Engineer: The target is a peptidase C39 domain-containing protein from Verrucomicrobiae, possibly just one domain of it.

Its sequence is: MAASPSREAPNPQAVAANQLTVAGNACGPTALLNSFRFGTKNWQRASLALGGENDKQRIQTIIRRYGMRPSNHINGRARWSKKGVNIADLEDIANEMTVGQALPIVRQDVLFLKQGESQEKLLKRVHYQLNTSLAKGLPPVLSIRRYAKRGKGGEWIVLDAHFVTLTSIPRKLEKGARSFPVTYVDPWGGKTCQGSIGIPARAILSDAPVTSPCLEAVFPQASVGRKLARPGEPTALTLAAMLGRW

The starting design is a 93-residue minibinder: DPYLPAARTLRRYKRSLGLSDSQYYFLKSMVIDALREIDDDDDDDDDDADARYLASVARYVLGDVFGLGVSRSELRRIASSVLRAFKRAKRAE

Folding the sequences together gives this model.
């Protein structure tokens, strides 16, 4: 039986940048650097325009030149802070990095259920948007968030958030599939990792599995938020948003 | 856990804002992230600035992401209520 064909990043031979050369809160800038670097030559050119002799200097340039600007979305703060950067500000950073480079606009999208959307439709939408961004030559950035179910009432509380860069996805979503495998680069350590994105098998962020508002990111190599979980708490890693082209 | 009372306080607005479960959980995630930012800033101080920041996060989510029309005064009221619950719970710990 033949393996399902995959969609790969245009420049799979790139070396992933490591946020730990800079800071623990540099995952957004570093994932963005990786997105451009693993992209087509035109996207790589935008990352090269940062200059610098090493990835530490390149990440610091993204932060200093673009991250320290005031947020257009959240009043009274810079885009980058002790907790990193949110996806809307990362979108602005990405589009400002490419000014004057004849590159198309990079877009963000929230990957929770929209009005009238089923979990099966969400899986199809996510696969389509991620596959399309890779096909257009820009590896998408994924926002992932870890939650714990906490307290007597079982309230789901976000523990932490992280960004990674998607580098491989199946070209097609198998009929009836409830998940699909992925390969990504993690700015935490600059590592290539494997996982899957899928419809949760249990209730996550809801009282029933069928009403879970998001897909699960089964990324066993991702440590985001694990140290903030208390012993015995149920946790889930979710796919929250993306940055890319579709 | 000071984020739990804050989350419960935010939940009281879910119905009046007309939020689906999906919208509520996304908003809650953004609000809790903002509270962690506020908590990590050892500010001496400016509860009014903290409330404005939190209101701005809520405005972005409710307005820009969900397309809901929520007045500035209601956003500030929700933010202040959530922030008070958070800070009260923080002191109790």
């Amino acid at each position: 039986m033949a393996a399902s064909p995959s969609r790969e990043a245009p420049n799979p031979q790139a070396v992933a940048a490591n946020q730990l050369t800079v800071a623990g809160n540099a995952c957004g800038p570093t994932a963005l650097l990786n997105s451009f670097r693993f992209g087509t030559k035109n996207w790589q050119r935008a990352s090269l325009a940062l200059g610098g002799e090493n990835d530490k200097q390149r990440i610091q340039t993204i932060i200093r030149r673009y991250g320290m600007r005031p947020s257009n979305h959240i009043n009274g703060r810079a885009r980058w802070s002790k907790k990193g950067v949110n996806i809307a500000d990362l979108e602005d950073i990405a589009n400002e990095m490419t000014v004057g480079q004849a590159l198309p606009i990079v877009r963000q999208d929230v990957l929770f259920l929209k009005q009238g959307e089923s979990q099966e439709k969400l899986l199809k939408r996510v696969h389509y948007q991620l596959n399309t961004s890779l096909a257009k030559g820009l590896p998408p950035v994924l926002s992932i968030r870890r939650y714990a179910k906490r307290g007597k009432g079982g309230e789901w509380i976000v523990l932490d958030a992280h960004f990674v860069t998607l580098t491989s996805i199946p070209r097609k979503l198998e009929k009836g599939a409830r998940s699909f495998p992925v390969t990504y680069v993690d700015p935490w350590g600059g590592k290539t990792c494997q996982g899957s994105i899928g419809i949760p098998a249990r209730a996550i962020l809801s009282d029933a599995p069928v009403t879970s508002p998001c897909l699960e990111a089964v990324f066993p190599q991702a440590s985001v938020g694990r140290k903030l979980a208390r012993p015995g708490e149920p946790t889930a890693l979710t796919l929250a948003a993306m940055l890319g082209r579709w | 856990d000071p984020y739990l009372p804050a989350a419960r306080t935010l939940r009281r607005y879910k119905r009046s804002l007309g939020l689906s479960d999906s919208q509520y959980y996304f908003l809650k995630s953004m609000v809790i992230d903002a509270l962690r930012e506020i908590d990590d800033d050892d500010d001496d101080d400016d509860d009014d600035a903290d409330a404005r920041y939190l209101a701005s996060v809520a405005r972005y989510v409710l307005g820009d992401v969900f397309g809901l029309g929520v007045s500035r005064s209601e956003l500030r009221r929700i933010a202040s209520s959530v922030l008070r619950a958070f800070k009260r719970a923080k002191r109790a710990e």

Where does it sit?

Analyst: It lies across target strands carrying Arg145, Tyr147 and the stretch from Glu155 to Leu159, and reaches loops around Ile74, Lys83 and Phe112. All structures and binding outcomes here are computed predictions, with nothing measured in an experiment.

Engineer: The first round is S22V. Binder Ser22, in helix 2, rests against target Leu113 and hydrogen bonds to its backbone. What does valine do?

Analyst: Predicted affinity holds about level, so the parent, meaning the best design so far, stays. Val22 gives up the hydrogen bond and packs against target Phe112, Leu113 and Pro213. The added nonpolar contact may roughly offset the loss.

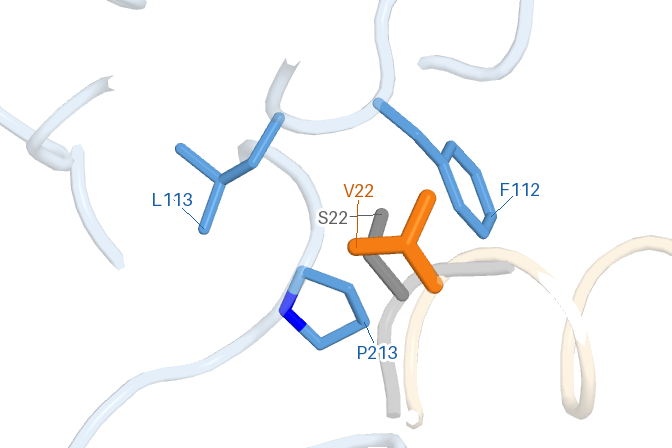
S22V, with the old side chain in gray, the new one in orange, and target Phe112, Leu113 and Pro213 in blue. Here and below, any dashes link polar atoms that lie close in one sampled model; the discussion ignores those that don't recur across predictions.

Engineer: What about R36W? Binder Arg36, in helix 2, hydrogen bonds to the backbone of target Val158, touches Leu159 and lies near the similarly charged Arg150.

Analyst: Predicted affinity falls sharply. Trp36 meets target Lys83, Val158, Asp160 and Ala161, but the binder shifts, and its Asp1 and Arg11 lose salt bridges to target Arg150 and Glu155. Accommodating the bulky ring probably costs those distant pairings.

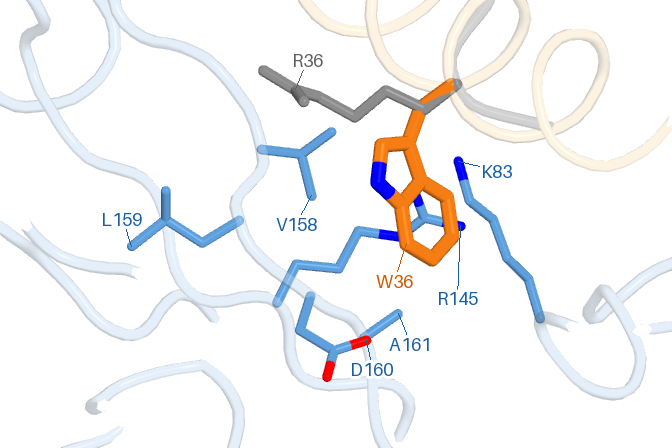
R36W near target Lys83, Val158 and Asp160, with the old binder laid onto the new pose.

Engineer: In helix 1, binder Leu4 leans on target Glu155. How does L4R fare?

Analyst: It brings a large fall in predicted affinity. Arg4 hydrogen bonds to the backbone of target Gly153 instead, and the same Asp1 and Arg11 salt bridges disappear. Leucine may help position this end of the binder.

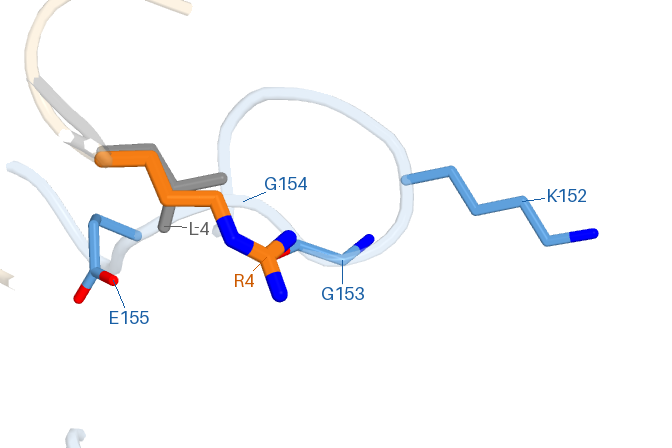
L4R near target Gly153 and Glu155, with the old binder laid onto the new pose.

Engineer: Binder Ala7, a turn along helix 1, also touches target Glu155. And A7K?

Analyst: Predicted affinity falls steeply. The binder cannot be placed reliably, so the contacts of Lys7 are unknown. A long side chain may fit poorly here, but that is a guess.

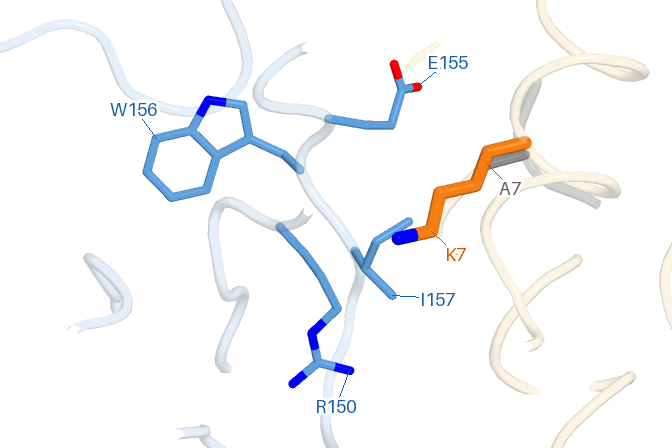
A7K laid onto the earlier pose, near target Glu155, Trp156 and Ile157.

Engineer: R8L changes binder Arg8, in helix 1, which only grazes target Lys152 and Gly153. What happens?

Analyst: Predicted affinity rises, and R8L enters the parent. Leu8 lightly brushes target Glu155, while binder Ser29 gains packing against target Arg145. Removing a positive charge near target Lys152 might help, though such faint contacts explain little.

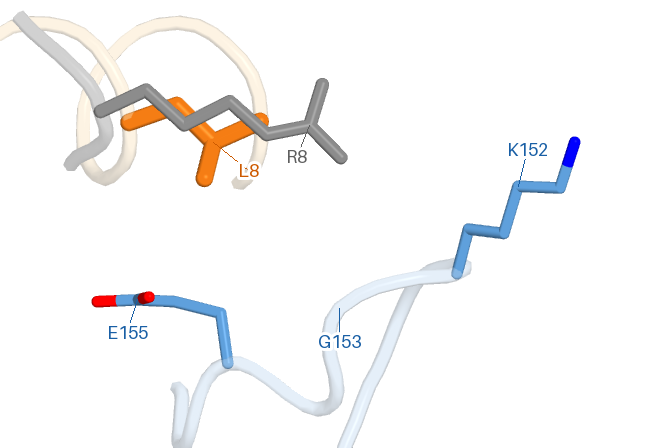
R8L beside target Lys152, Gly153 and Glu155.

Engineer: In helix 3, binder Tyr60 lies against target His73 and Ala88 and hydrogen bonds to Gln108. What comes of Y60E?

Analyst: Predicted affinity falls far below the parent's, and no trustworthy pose emerges. Glutamate presumably cannot replace the ring's broad packing surface, and its charge would be costly to bury.

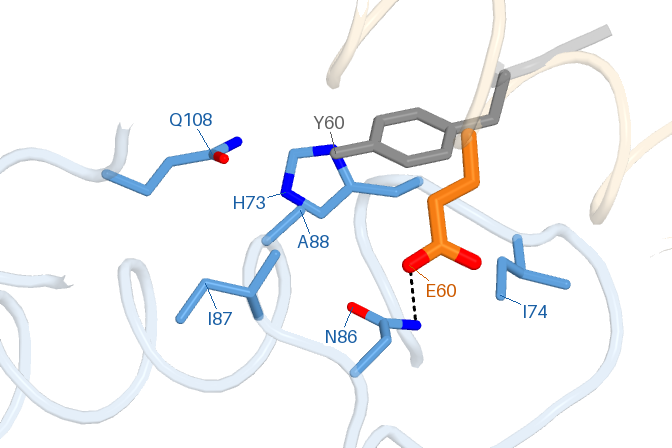
Y60E among target His73, Ala88 and Gln108.

Engineer: Binder Tyr24, in helix 2, hydrogen bonds to target Glu155. How about Y24R?

Analyst: The fall in predicted affinity is large. Arg24 forms a salt bridge with Glu155, but binder Arg11 loses the parent's bridge to target Asp207, and binder Phe26 leaves target Phe112. The new charge pair seems to come at the expense of existing contacts.

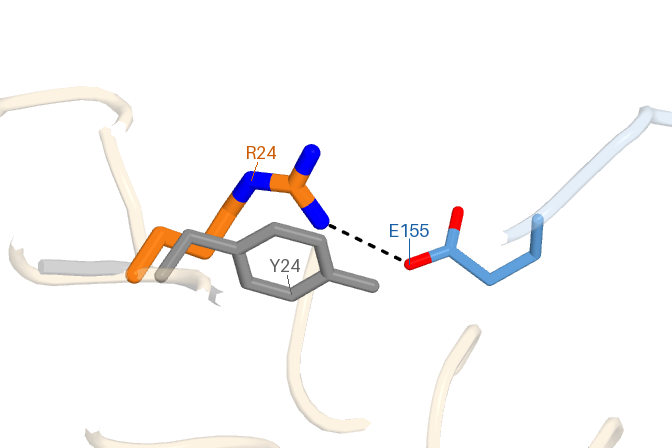
Y24R next to target Glu155.

Engineer: L4Q returns to binder Leu4 and its packing against target Glu155. What does glutamine give?

Analyst: Predicted affinity falls heavily. Gln4 still touches Glu155, but despite some new contacts elsewhere, binder Tyr24 loses its hydrogen bond to that residue and binder Arg11 its bridge to target Asp207. A polar replacement apparently unsettles the surrounding network.

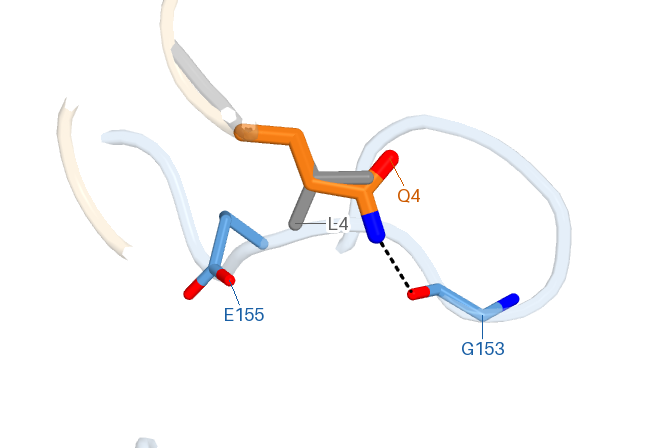
L4Q near target Gly153 and Glu155, with the old binder laid onto the new pose.

Engineer: And L4F, putting a ring where that leucine meets target Glu155?

Analyst: Again predicted affinity falls a long way. Phe4 settles against target Gly153, and binder Arg11 separates from target Glu155 and Asp207. Charged, polar and aromatic replacements all disturb Arg11, suggesting that leucine's shape matters as well as its nonpolar character.

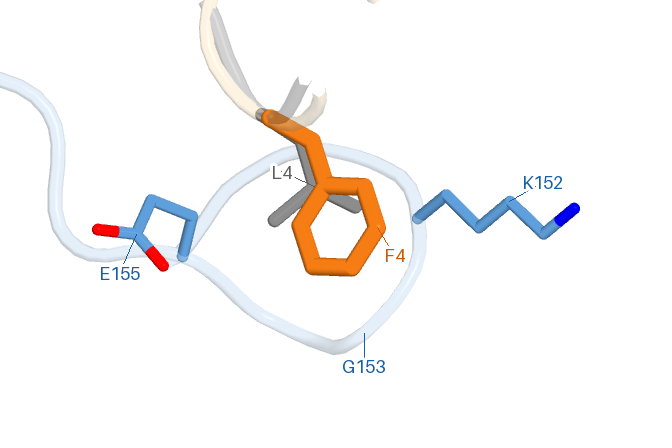
L4F near target Lys152, Gly153 and Glu155, with the old binder laid onto the new pose.

Engineer: Binder Met30, in helix 2, makes only glancing contact with target Asn86 and Arg145. What does M30R do?

Analyst: Predicted affinity falls. Arg30 puts a positive charge close to target Arg145, and binder Ser29 stops packing there. Repulsion is the likely cause.

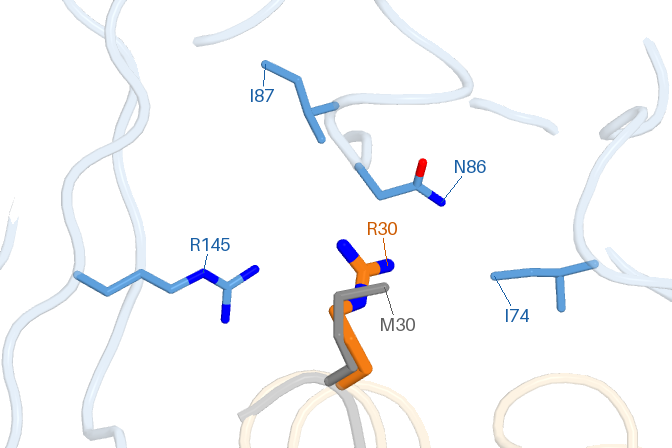
M30R beside target Asn86 and Arg145.

Engineer: S22Y replaces the binder serine that hydrogen bonds to the backbone of target Leu113. What is the result?

Analyst: A fall in predicted affinity. Tyr22 reaches target Phe112 and Pro213 but leaves Leu113, while binder Phe26 loses its contact with Phe112. The ring may be crowding its neighbor.

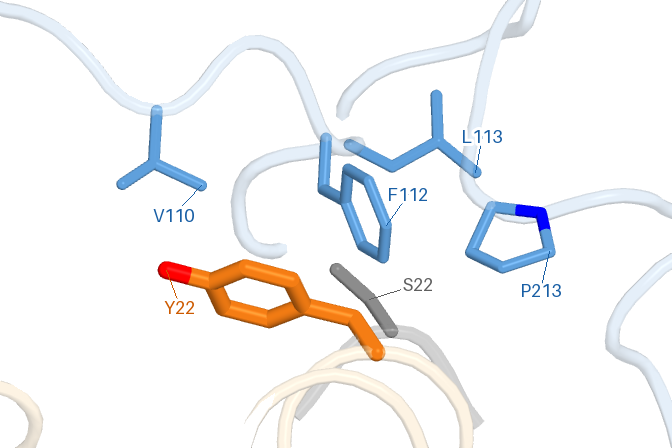
S22Y among target Phe112, Leu113 and Pro213.

Engineer: Binder Ser29, in helix 2, sits against target Arg145, Tyr147 and Val158, hydrogen bonding to the tyrosine. How does S29E compare?

Analyst: Predicted affinity is essentially unchanged, and the parent keeps serine. Glu29 retains the hydrogen bond and adds a salt bridge to target Arg145. The cost of stripping water from the carboxylate may cancel that gain.

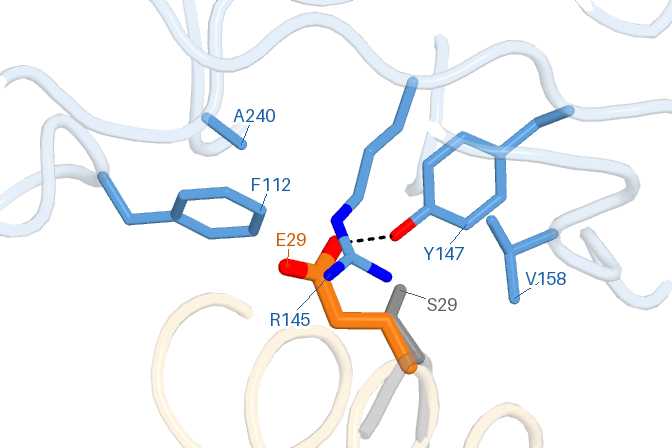
S29E facing target Arg145, Tyr147 and Val158.

Engineer: In helix 1, binder Arg11 forms salt bridges with target Glu155 and Asp207. What about R11H?

Analyst: Predicted affinity falls drastically, with a pose too uncertain to read. Histidine is shorter and mostly neutral, so it probably cannot span those acidic residues.

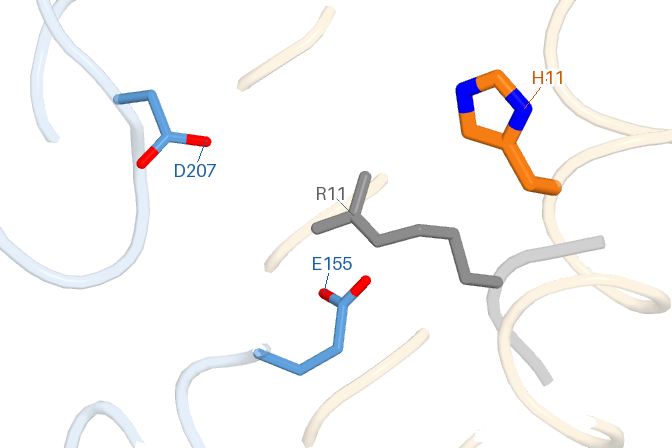
R11H with target Glu155 and Asp207.

Engineer: S22I is another mutation at binder Ser22, against target Leu113. Where does it land?

Analyst: Far below the parent in predicted affinity. Ile22 touches target Phe112, Leu113 and Pro213, just as valine does. Its larger branched shape may fit awkwardly, but the contacts don't explain so big a fall.

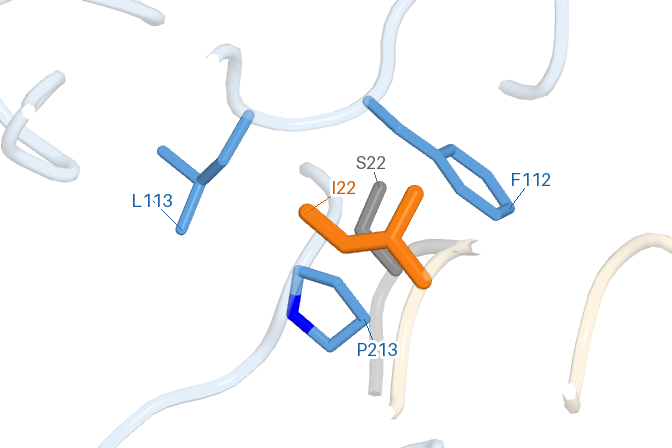
S22I beside target Phe112, Leu113 and Pro213.

Engineer: And S22A, which removes the serine hydroxyl facing the backbone of target Leu113?

Analyst: Predicted affinity rises, so S22A joins R8L in the parent. Ala22 nestles against target Phe112 and Leu113, and binder Tyr60 gains contact with target Ile74. This patch seems to prefer a small nonpolar group, though size alone cannot explain why isoleucine fares worse than tyrosine.

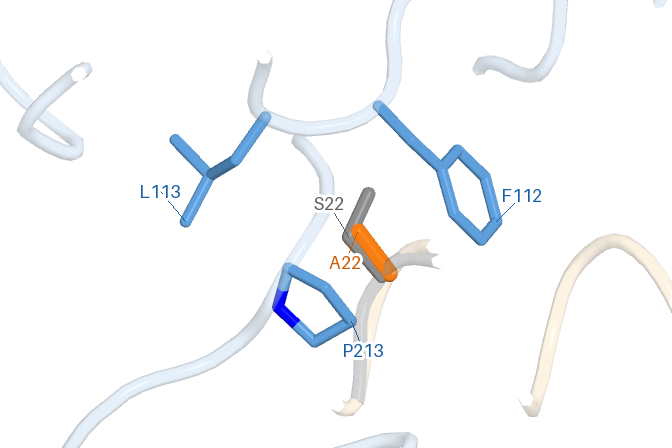
S22A beside target Phe112, Leu113 and Pro213.

Engineer: Binder Lys28, in helix 2, pairs with target Glu155 and hydrogen bonds to the backbone of Trp156. What follows from K28P?

Analyst: Predicted affinity falls sharply. Pro28 loses those interactions and scarcely reaches target Val158, while binder Ser29 parts from target Tyr147. Proline lacks a backbone amide hydrogen, so it probably distorts the helix too.

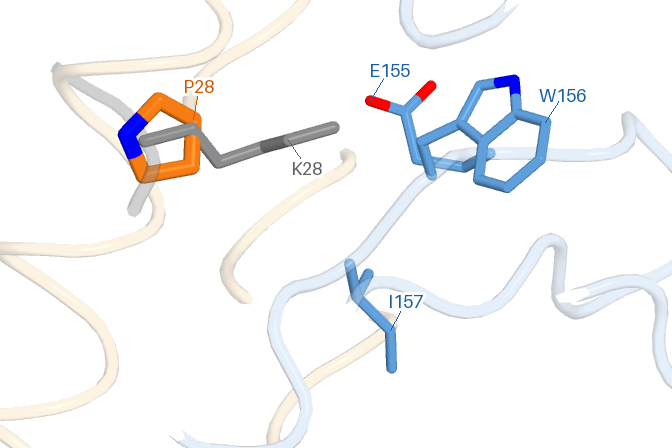
K28P near target Glu155, Trp156 and Ile157.

Engineer: Further along helix 2, binder Asp33 has a salt bridge with target Arg145. How does D33L fare?

Analyst: Predicted affinity rises, and the parent takes on D33L. Leu33 packs against target Val158, Asp160 and Ala161, and binder Phe26 now touches target Arg145. Covering this partly nonpolar surface is plausibly worth more than a salt bridge that must compete with water.

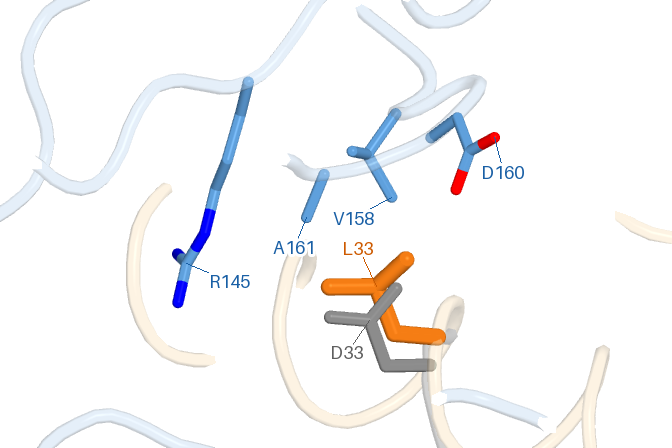
D33L among target Arg145, Val158, Asp160 and Ala161.

Engineer: In this parent, binder Ala7 only skims target Glu155 and Ile157. What does A7Y do?

Analyst: Predicted affinity falls. Tyr7 rests on target Ile157, but binder Asp1 leaves target Arg150 and binder Leu4 leaves target Glu155. Extra bulk may displace helix 1, which would also fit the lysine result.

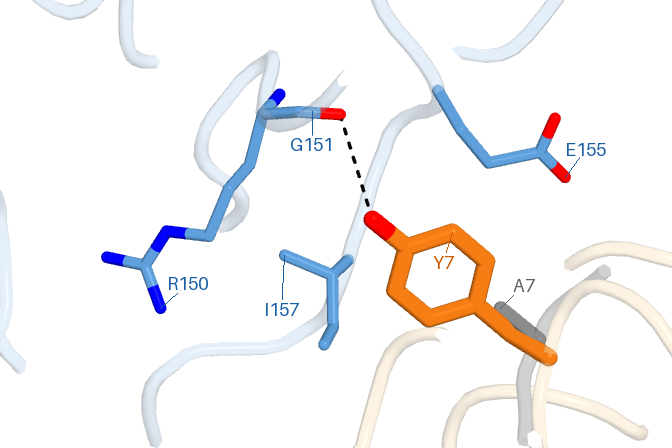
A7Y near target Arg150, Glu155 and Ile157.

Engineer: Which design is best overall?

Analyst: R8L/S22A/D33L, with predicted affinity far above the start and a confidently modelled interface.

Its sequence is: DPYLPAALTLRRYKRSLGLSDAQYYFLKSMVILALREIDDDDDDDDDDADARYLASVARYVLGDVFGLGVSRSELRRIASSVLRAFKRAKRAE

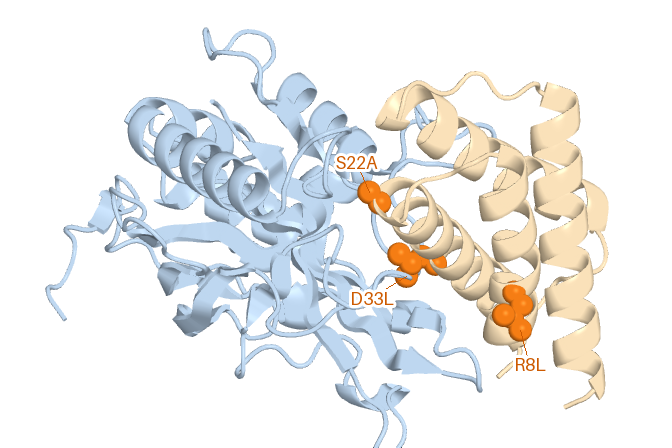
The final complex, with the target pale blue, the binder pale orange and the R8L/S22A/D33L side chains as orange spheres.

Engineer: So what does this target want from a binder?

Analyst: The predictions favor a central helix with nonpolar side chains sized to their sites: alanine at binder position 22 against target Phe112 and Leu113, and leucine at 33 against target Val158 and Ala161. They favor keeping binder Tyr24 and Lys28 on target Glu155, and binder Arg36 on the neighboring strand's backbone. Binder position 29 accepts serine or glutamate.

On the binder's flanking helices, they favor leucine at 4 and 8, a small residue at 7, arginine at 11 to span target Glu155 and Asp207, and tyrosine at 60 against target His73 and Ala88. Binder Phe26, Ile32, Glu37 and Tyr53 also support the modelled interface, though no round tests them.

The predictions argue against bulk at binder positions 7 and 22, tryptophan at 36, proline within the central helix, and positive charge beside target Arg145. A new salt bridge or aromatic contact does not by itself raise predicted affinity, especially when it displaces contacts already in place.